# Substitutions in a nanobody designed against a PepSY domain-containing protein

The target is a PepSY domain-containing protein from the Rhizobium/Agrobacterium group.

Target sequence: MFKTALAGALTLAALSSLALSSPALADDDNAACTKEPKAKWMTTEAISAKAVAAGYKDVKKVKVEGTCYEVYAKTAKNERAEVVMNPMTGDVVKVETSE

Starting nanobody, numbered sequentially along the chain: QVQLVESGGGLVQAGGSLRLSCAASGSFFSDNKMGWYRQAPGKERELVAAISRGGSTTYADSVKGRFTISRDNAKNTVYLQMNSLKPEDTAVYYCNFSETYYKGGTEEVDFYWGKGTPVTVSS

All structures and binding effects described here are computed, not measured.

(1) The combination Y101R, T106K and D110K counts as a heavy loss for predicted binding. In the starting design, the first template, CDR3 residue Y101 hydrogen-bonds to target K61, D110 forms a salt bridge with that lysine, and T106 rests against target K63. The candidate has no reliable pose, plausibly because the added positive charges repel these lysines.

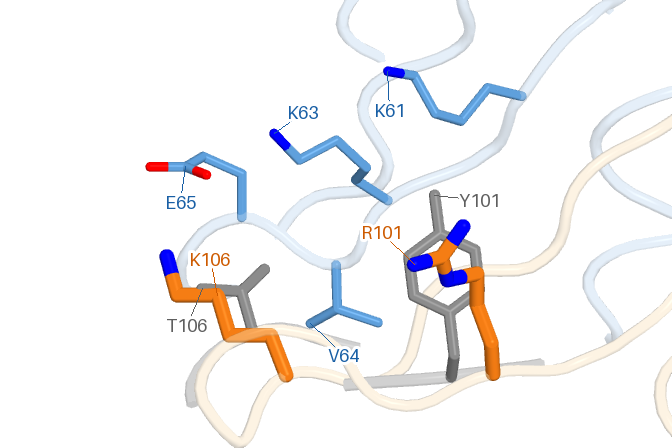
T106K and Y101R near target K61, K63, V64 and E65, with old side chains gray, new ones orange and target residues blue. Dashes in these pictures mark polar contacts in a single prediction; the text goes by what most predictions agree on, which may be fewer bonds.

(2) The verdict on Y101W with F111V is reduced predicted binding. Template F111, in CDR3, lies against target T44, E45 and V59 through V62, and its backbone bonds to that of K60. No dependable pose emerges. Valine may be too small to cover this surface, although replacing Y101, a partner of target K61, could also contribute.

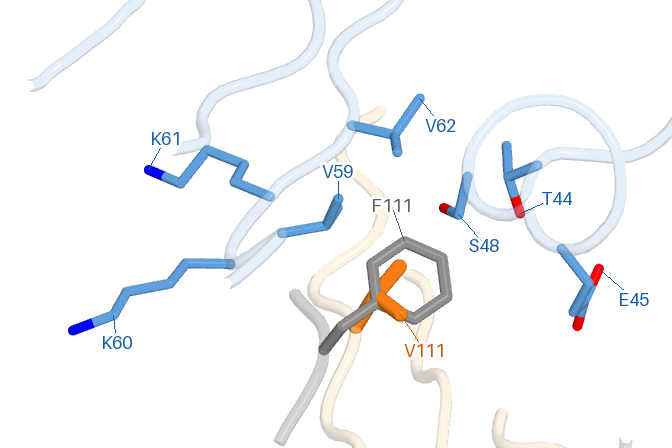
F111V with target T44, E45, S48 and V59 through V62.

(3) Predicted binding, given K33Y, drops. Template K33, in CDR1, forms a salt bridge with E45 on a target helix, whereas the candidate cannot be placed with confidence. A bulky neutral ring probably suits this acidic neighbor less than a flexible, positive side chain does.

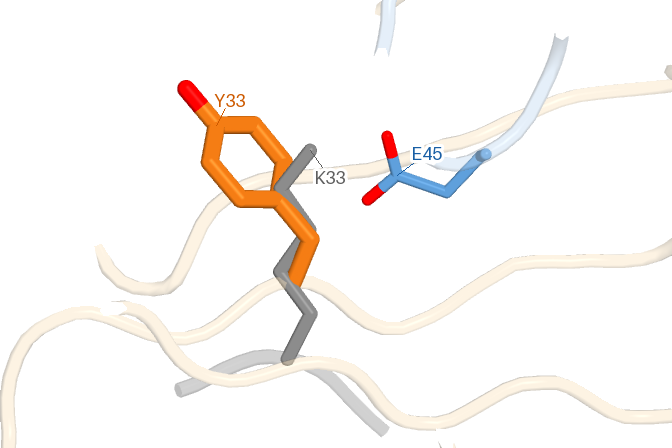
K33Y beside target E45.

(4) S98Y rates as a loss for modelled binding. The template's serine, in CDR3, only grazes target E45. The candidate's placement is uncertain, and the site may lack room for tyrosine.

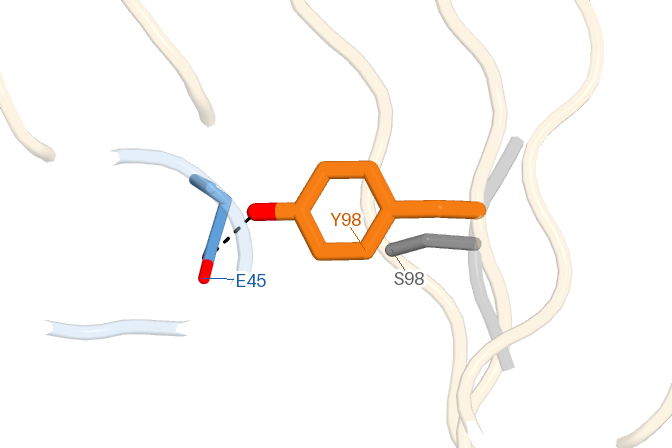
S98Y beside target E45.

(5) The verdict on K33R with E107P is weaker predicted binding. Template E107, in CDR3, forms a salt bridge with target K38 and meets target V64 through packing and backbone hydrogen bonding. No reliable pose results. Arginine preserves the charge near target E45, while proline lacks both the carboxylate and the backbone NH, making it the likelier, though unisolated, cause.

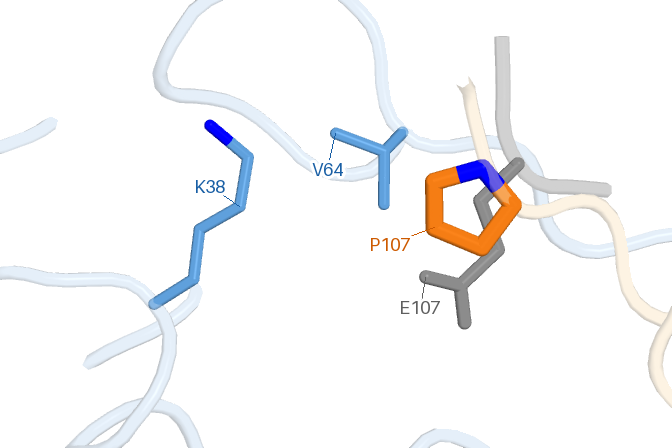
E107P with target K38 and V64.

(6) With N96K, predicted binding rises. N96, at the base of CDR3, has no persistent target contact, while lysine just reaches target E45. Charge attraction may help, although so faint a contact explains little. K96 enters the template.

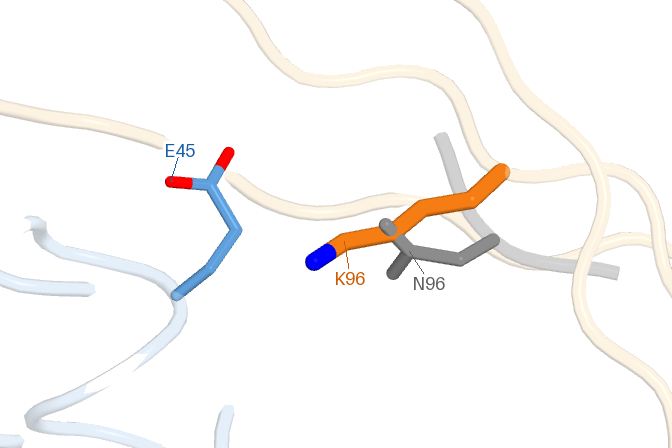
N96K beside target E45.

(7) The set E107Q, E108M and V109F counts as roughly neutral for predicted binding. Q107 loses the salt bridge to target K38 but stays paired with V64. M108 exchanges a salt bridge to target K61 for packing, and still contacts K63. F109 keeps valine's contacts and adds packing against target V62. Added nonpolar contact may offset the lost charge pairs. The template is unchanged.

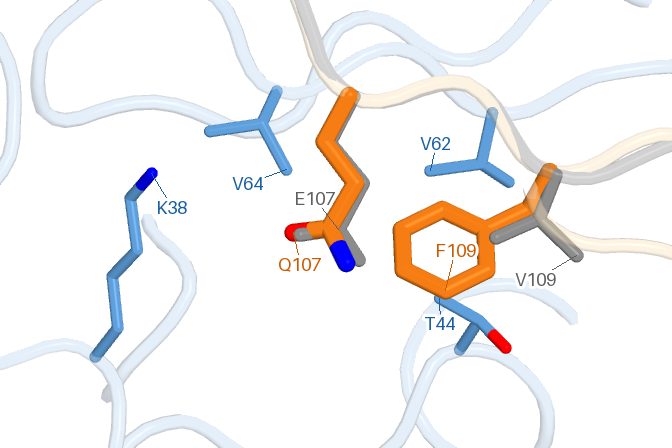
V109F and E107Q with target K38, T44, V62 and V64.

(8) The verdict on T58E with E108W is greatly improved predicted binding. Binder position 58, in CDR2, makes no lasting target contact before or after. Where E108 pairs with target K61 and touches K63, W108 packs against both lysines and target Y72. The gain comes even though binder Y101 and D110 also lose their polar links to K61. The broad indole ring probably compensates by covering the lysines' hydrocarbon stems and the tyrosine, though T58E may contribute. Both substitutions enter the template.

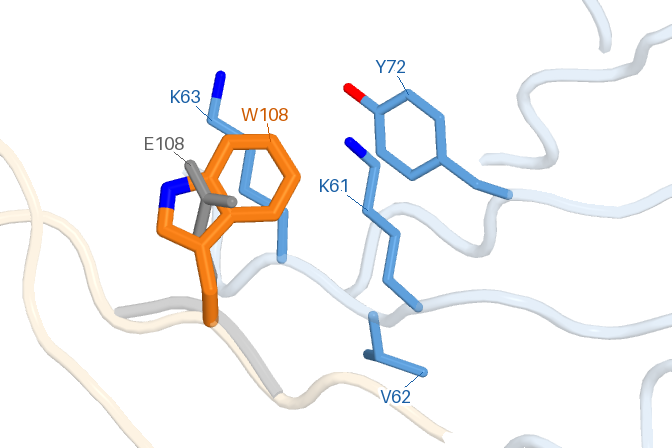
E108W with target K61, V62, K63 and Y72.

(9) Given W108V and V109T, modelled binding falls sharply. Template V109 contacts target T44 and pairs its backbone with V62. Threonine is similar in shape but more polar, while valine at 108 removes the ring that reaches target Y72. No convincing pose remains, and the two effects cannot be separated here.

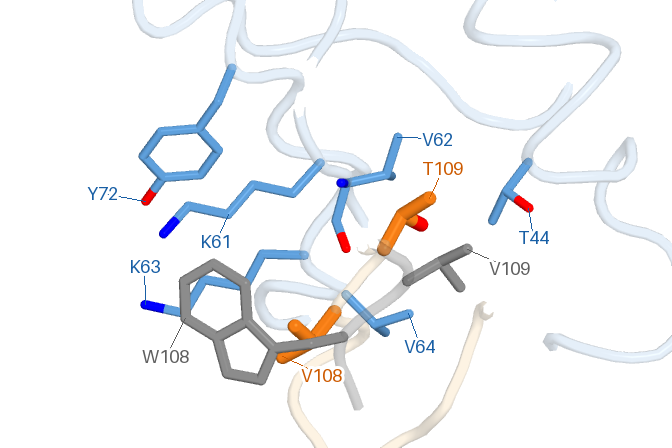
W108V and V109T laid onto the template's pose, with target T44, K61 through V64 and Y72.

(10) Together, K96Y, S98T and D110E amount to a loss for predicted binding. Y96 replaces a faint contact with packing and a hydrogen bond to target E45, which T98, like serine, only brushes. E110 rests more fully on target K61 than D110 does, and binder Y37 gains contacts with target E45 and A49. These added contacts do not explain the decline.

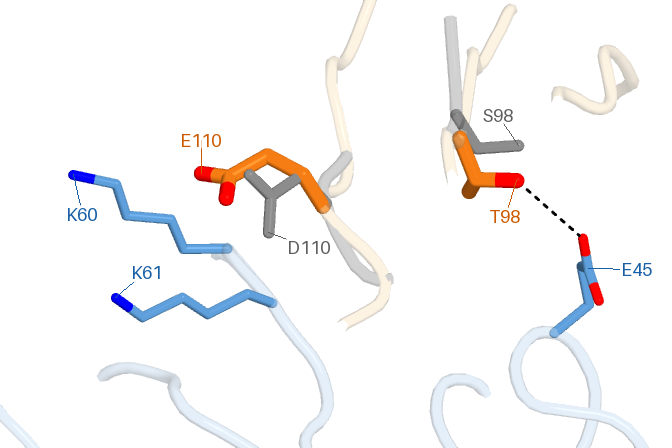
D110E and S98T with target E45, K60 and K61.

(11) The verdict on K96Y, S98H and E107Y is greatly reduced predicted binding. Y96 remains marginal to target E45, while H98 now packs against it and forms a hydrogen bond. Y107 loses the salt bridge to target K38, keeps V64 and reaches L12. The pose shifts, and binder T106 gains a hydrogen bond to the target V64 backbone. The added bulk and lost charge pair may favor a poorer arrangement.

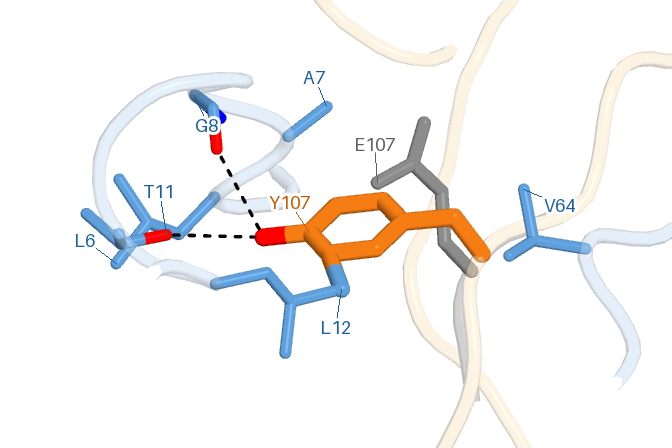
E107Y, with the template laid onto the new pose, near target L6, A7, G8, T11, L12 and V64.

(12) Predicted binding, given K33R alone, stays about level. The lysine's salt bridge to target E45 gives way to a glancing contact, suggesting that the bridge itself is dispensable in this template. K33 is retained.

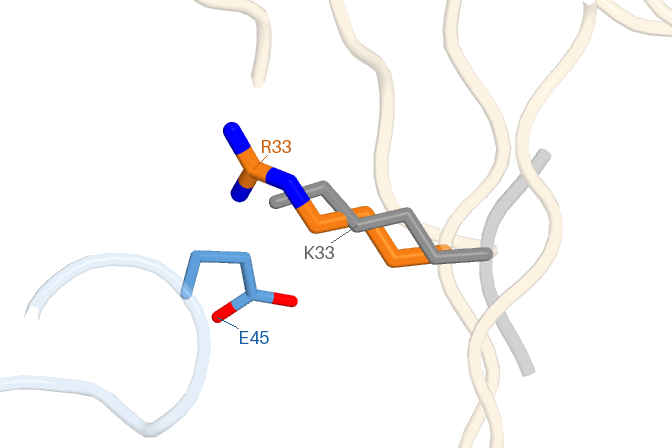
K33R beside target E45.

(13) The set W108R, V109L and F111Y rates as a heavy loss for computed binding. The candidate has no trustworthy pose. Arginine replaces aromatic packing with positive charge beside target K61 and K63, leucine adds bulk near T44, and tyrosine brings a hydroxyl to the patch around target V59 and V62. Any of these could be responsible.

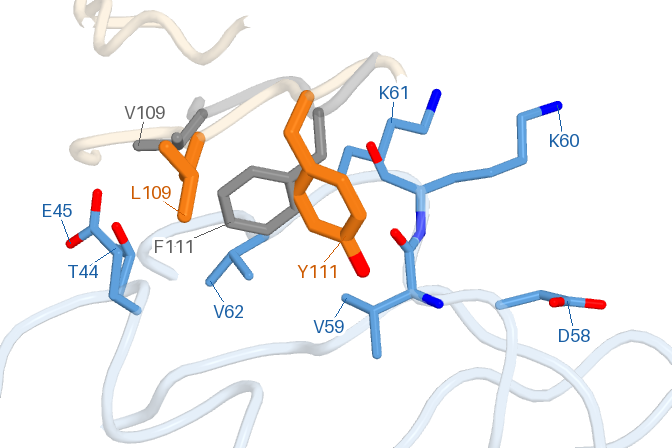
F111Y and V109L laid onto the template's pose, with target T44, E45 and D58 through V62.

(14) The verdict on E107L is reduced predicted binding. Leucine preserves the packing and backbone bond with target V64 but cannot form the salt bridge to K38. Since glutamine is tolerated in candidate 7, albeit with other substitutions, the cost may reflect lost polarity as well as lost charge.

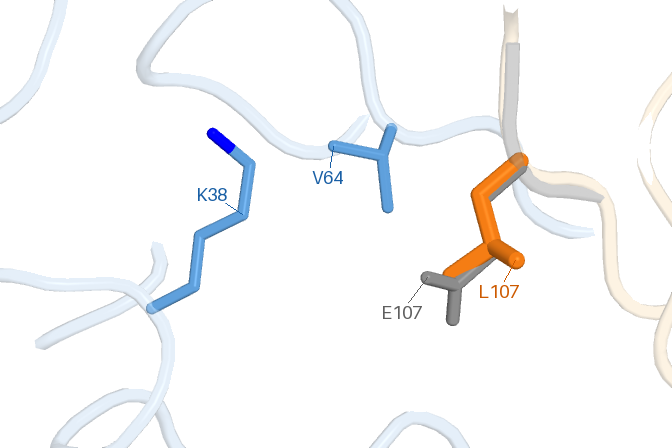
E107L with target K38 and V64.

(15) With W108I, predicted binding drops steeply. Isoleucine still contacts target K61 and K63 but no longer reaches Y72, and a restored salt bridge from binder D110 to K61 does not compensate. This single substitution isolates the importance of W108 and suggests that its broad ring matters more than hydrophobicity alone.

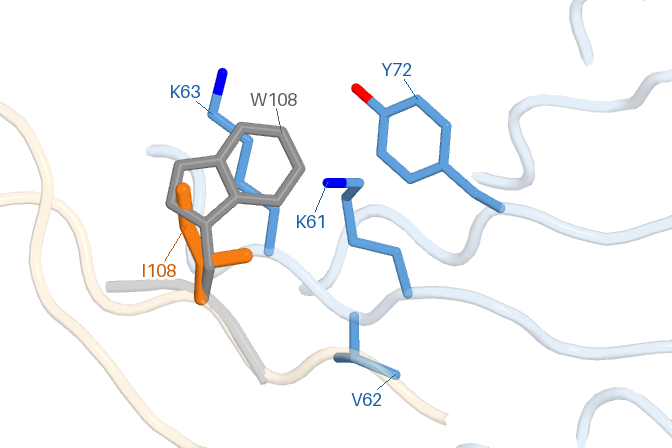
W108I with target K61, V62, K63 and Y72.

(16) The combination S30N, E99Q and V109T counts as a win for predicted binding. Binder positions 30 (CDR1) and 99 (CDR3) have no stable target contact in either form. T109 keeps valine's packing on target T44 and backbone bond to V62, and adds a hydrogen bond to T44. Binder S98 and T106 gain hydrogen bonds to target E45 and the V64 backbone, respectively, while K33 loses its salt bridge. The threonine hydroxyl is a plausible contributor, but its effect is not isolated. All three substitutions enter the template.

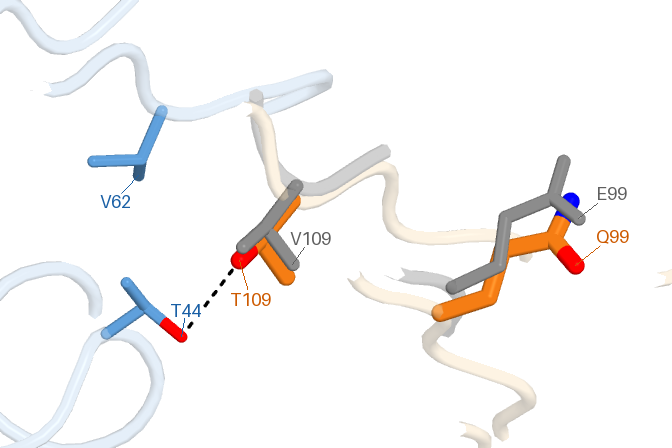
V109T and E99Q with target T44 and V62.

(17) The verdict on S98G is much weaker predicted binding. Glycine loses serine's hydrogen bond to target E45, and binder F111 loses its packing against target K61. The missing hydroxyl and a more flexible CDR3 may both matter.

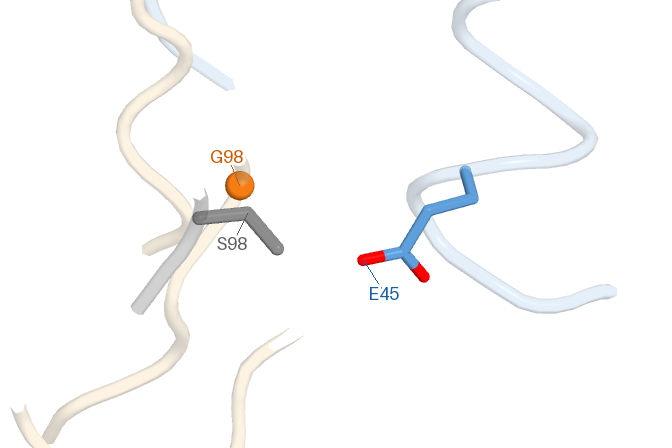
S98G beside target E45.

The best design is candidate 16, which carries S30N, T58E, N96K, E99Q, E108W and V109T. It is predicted to bind far better than the starting design, and its interface is modelled with confidence.

Final sequence: QVQLVESGGGLVQAGGSLRLSCAASGSFFNDNKMGWYRQAPGKERELVAAISRGGSTEYADSVKGRFTISRDNAKNTVYLQMNSLKPEDTAVYYCKFSQTYYKGGTEWTDFYWGKGTPVTVSS

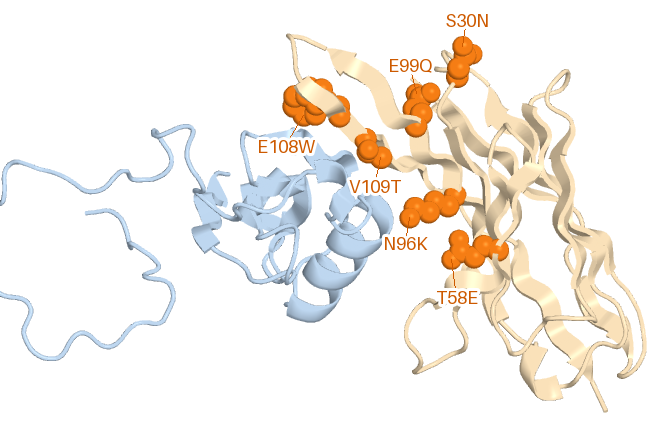
The final complex, with the target pale blue, the binder pale orange and side chains that differ from the start shown as orange spheres.

The predictions favor a CDR3 that runs along the target's lysine-rich strand, with the backbones of binder residues 107, 109 and 111 bonded to target V64, V62 and K60. Position 108 prefers a broad aromatic side chain, tryptophan, spanning target K61, K63 and Y72. Position 107 favors glutamate opposite target K38, and position 98 a small hydrogen-bonding serine beside target E45, near which lysine at 96 also helps. Threonine at 109 appears to suit target T44, and phenylalanine at 111 covers the surface between helix and strand, although neither position is varied alone.

The predictions disfavor smaller aliphatic residues at 108, leucine at 107, glycine or tyrosine at 98, and tyrosine at 33. Combinations that replace F111 or put positive charge beside the strand's lysines also fare poorly. Additional contacts do not by themselves ensure better predicted binding.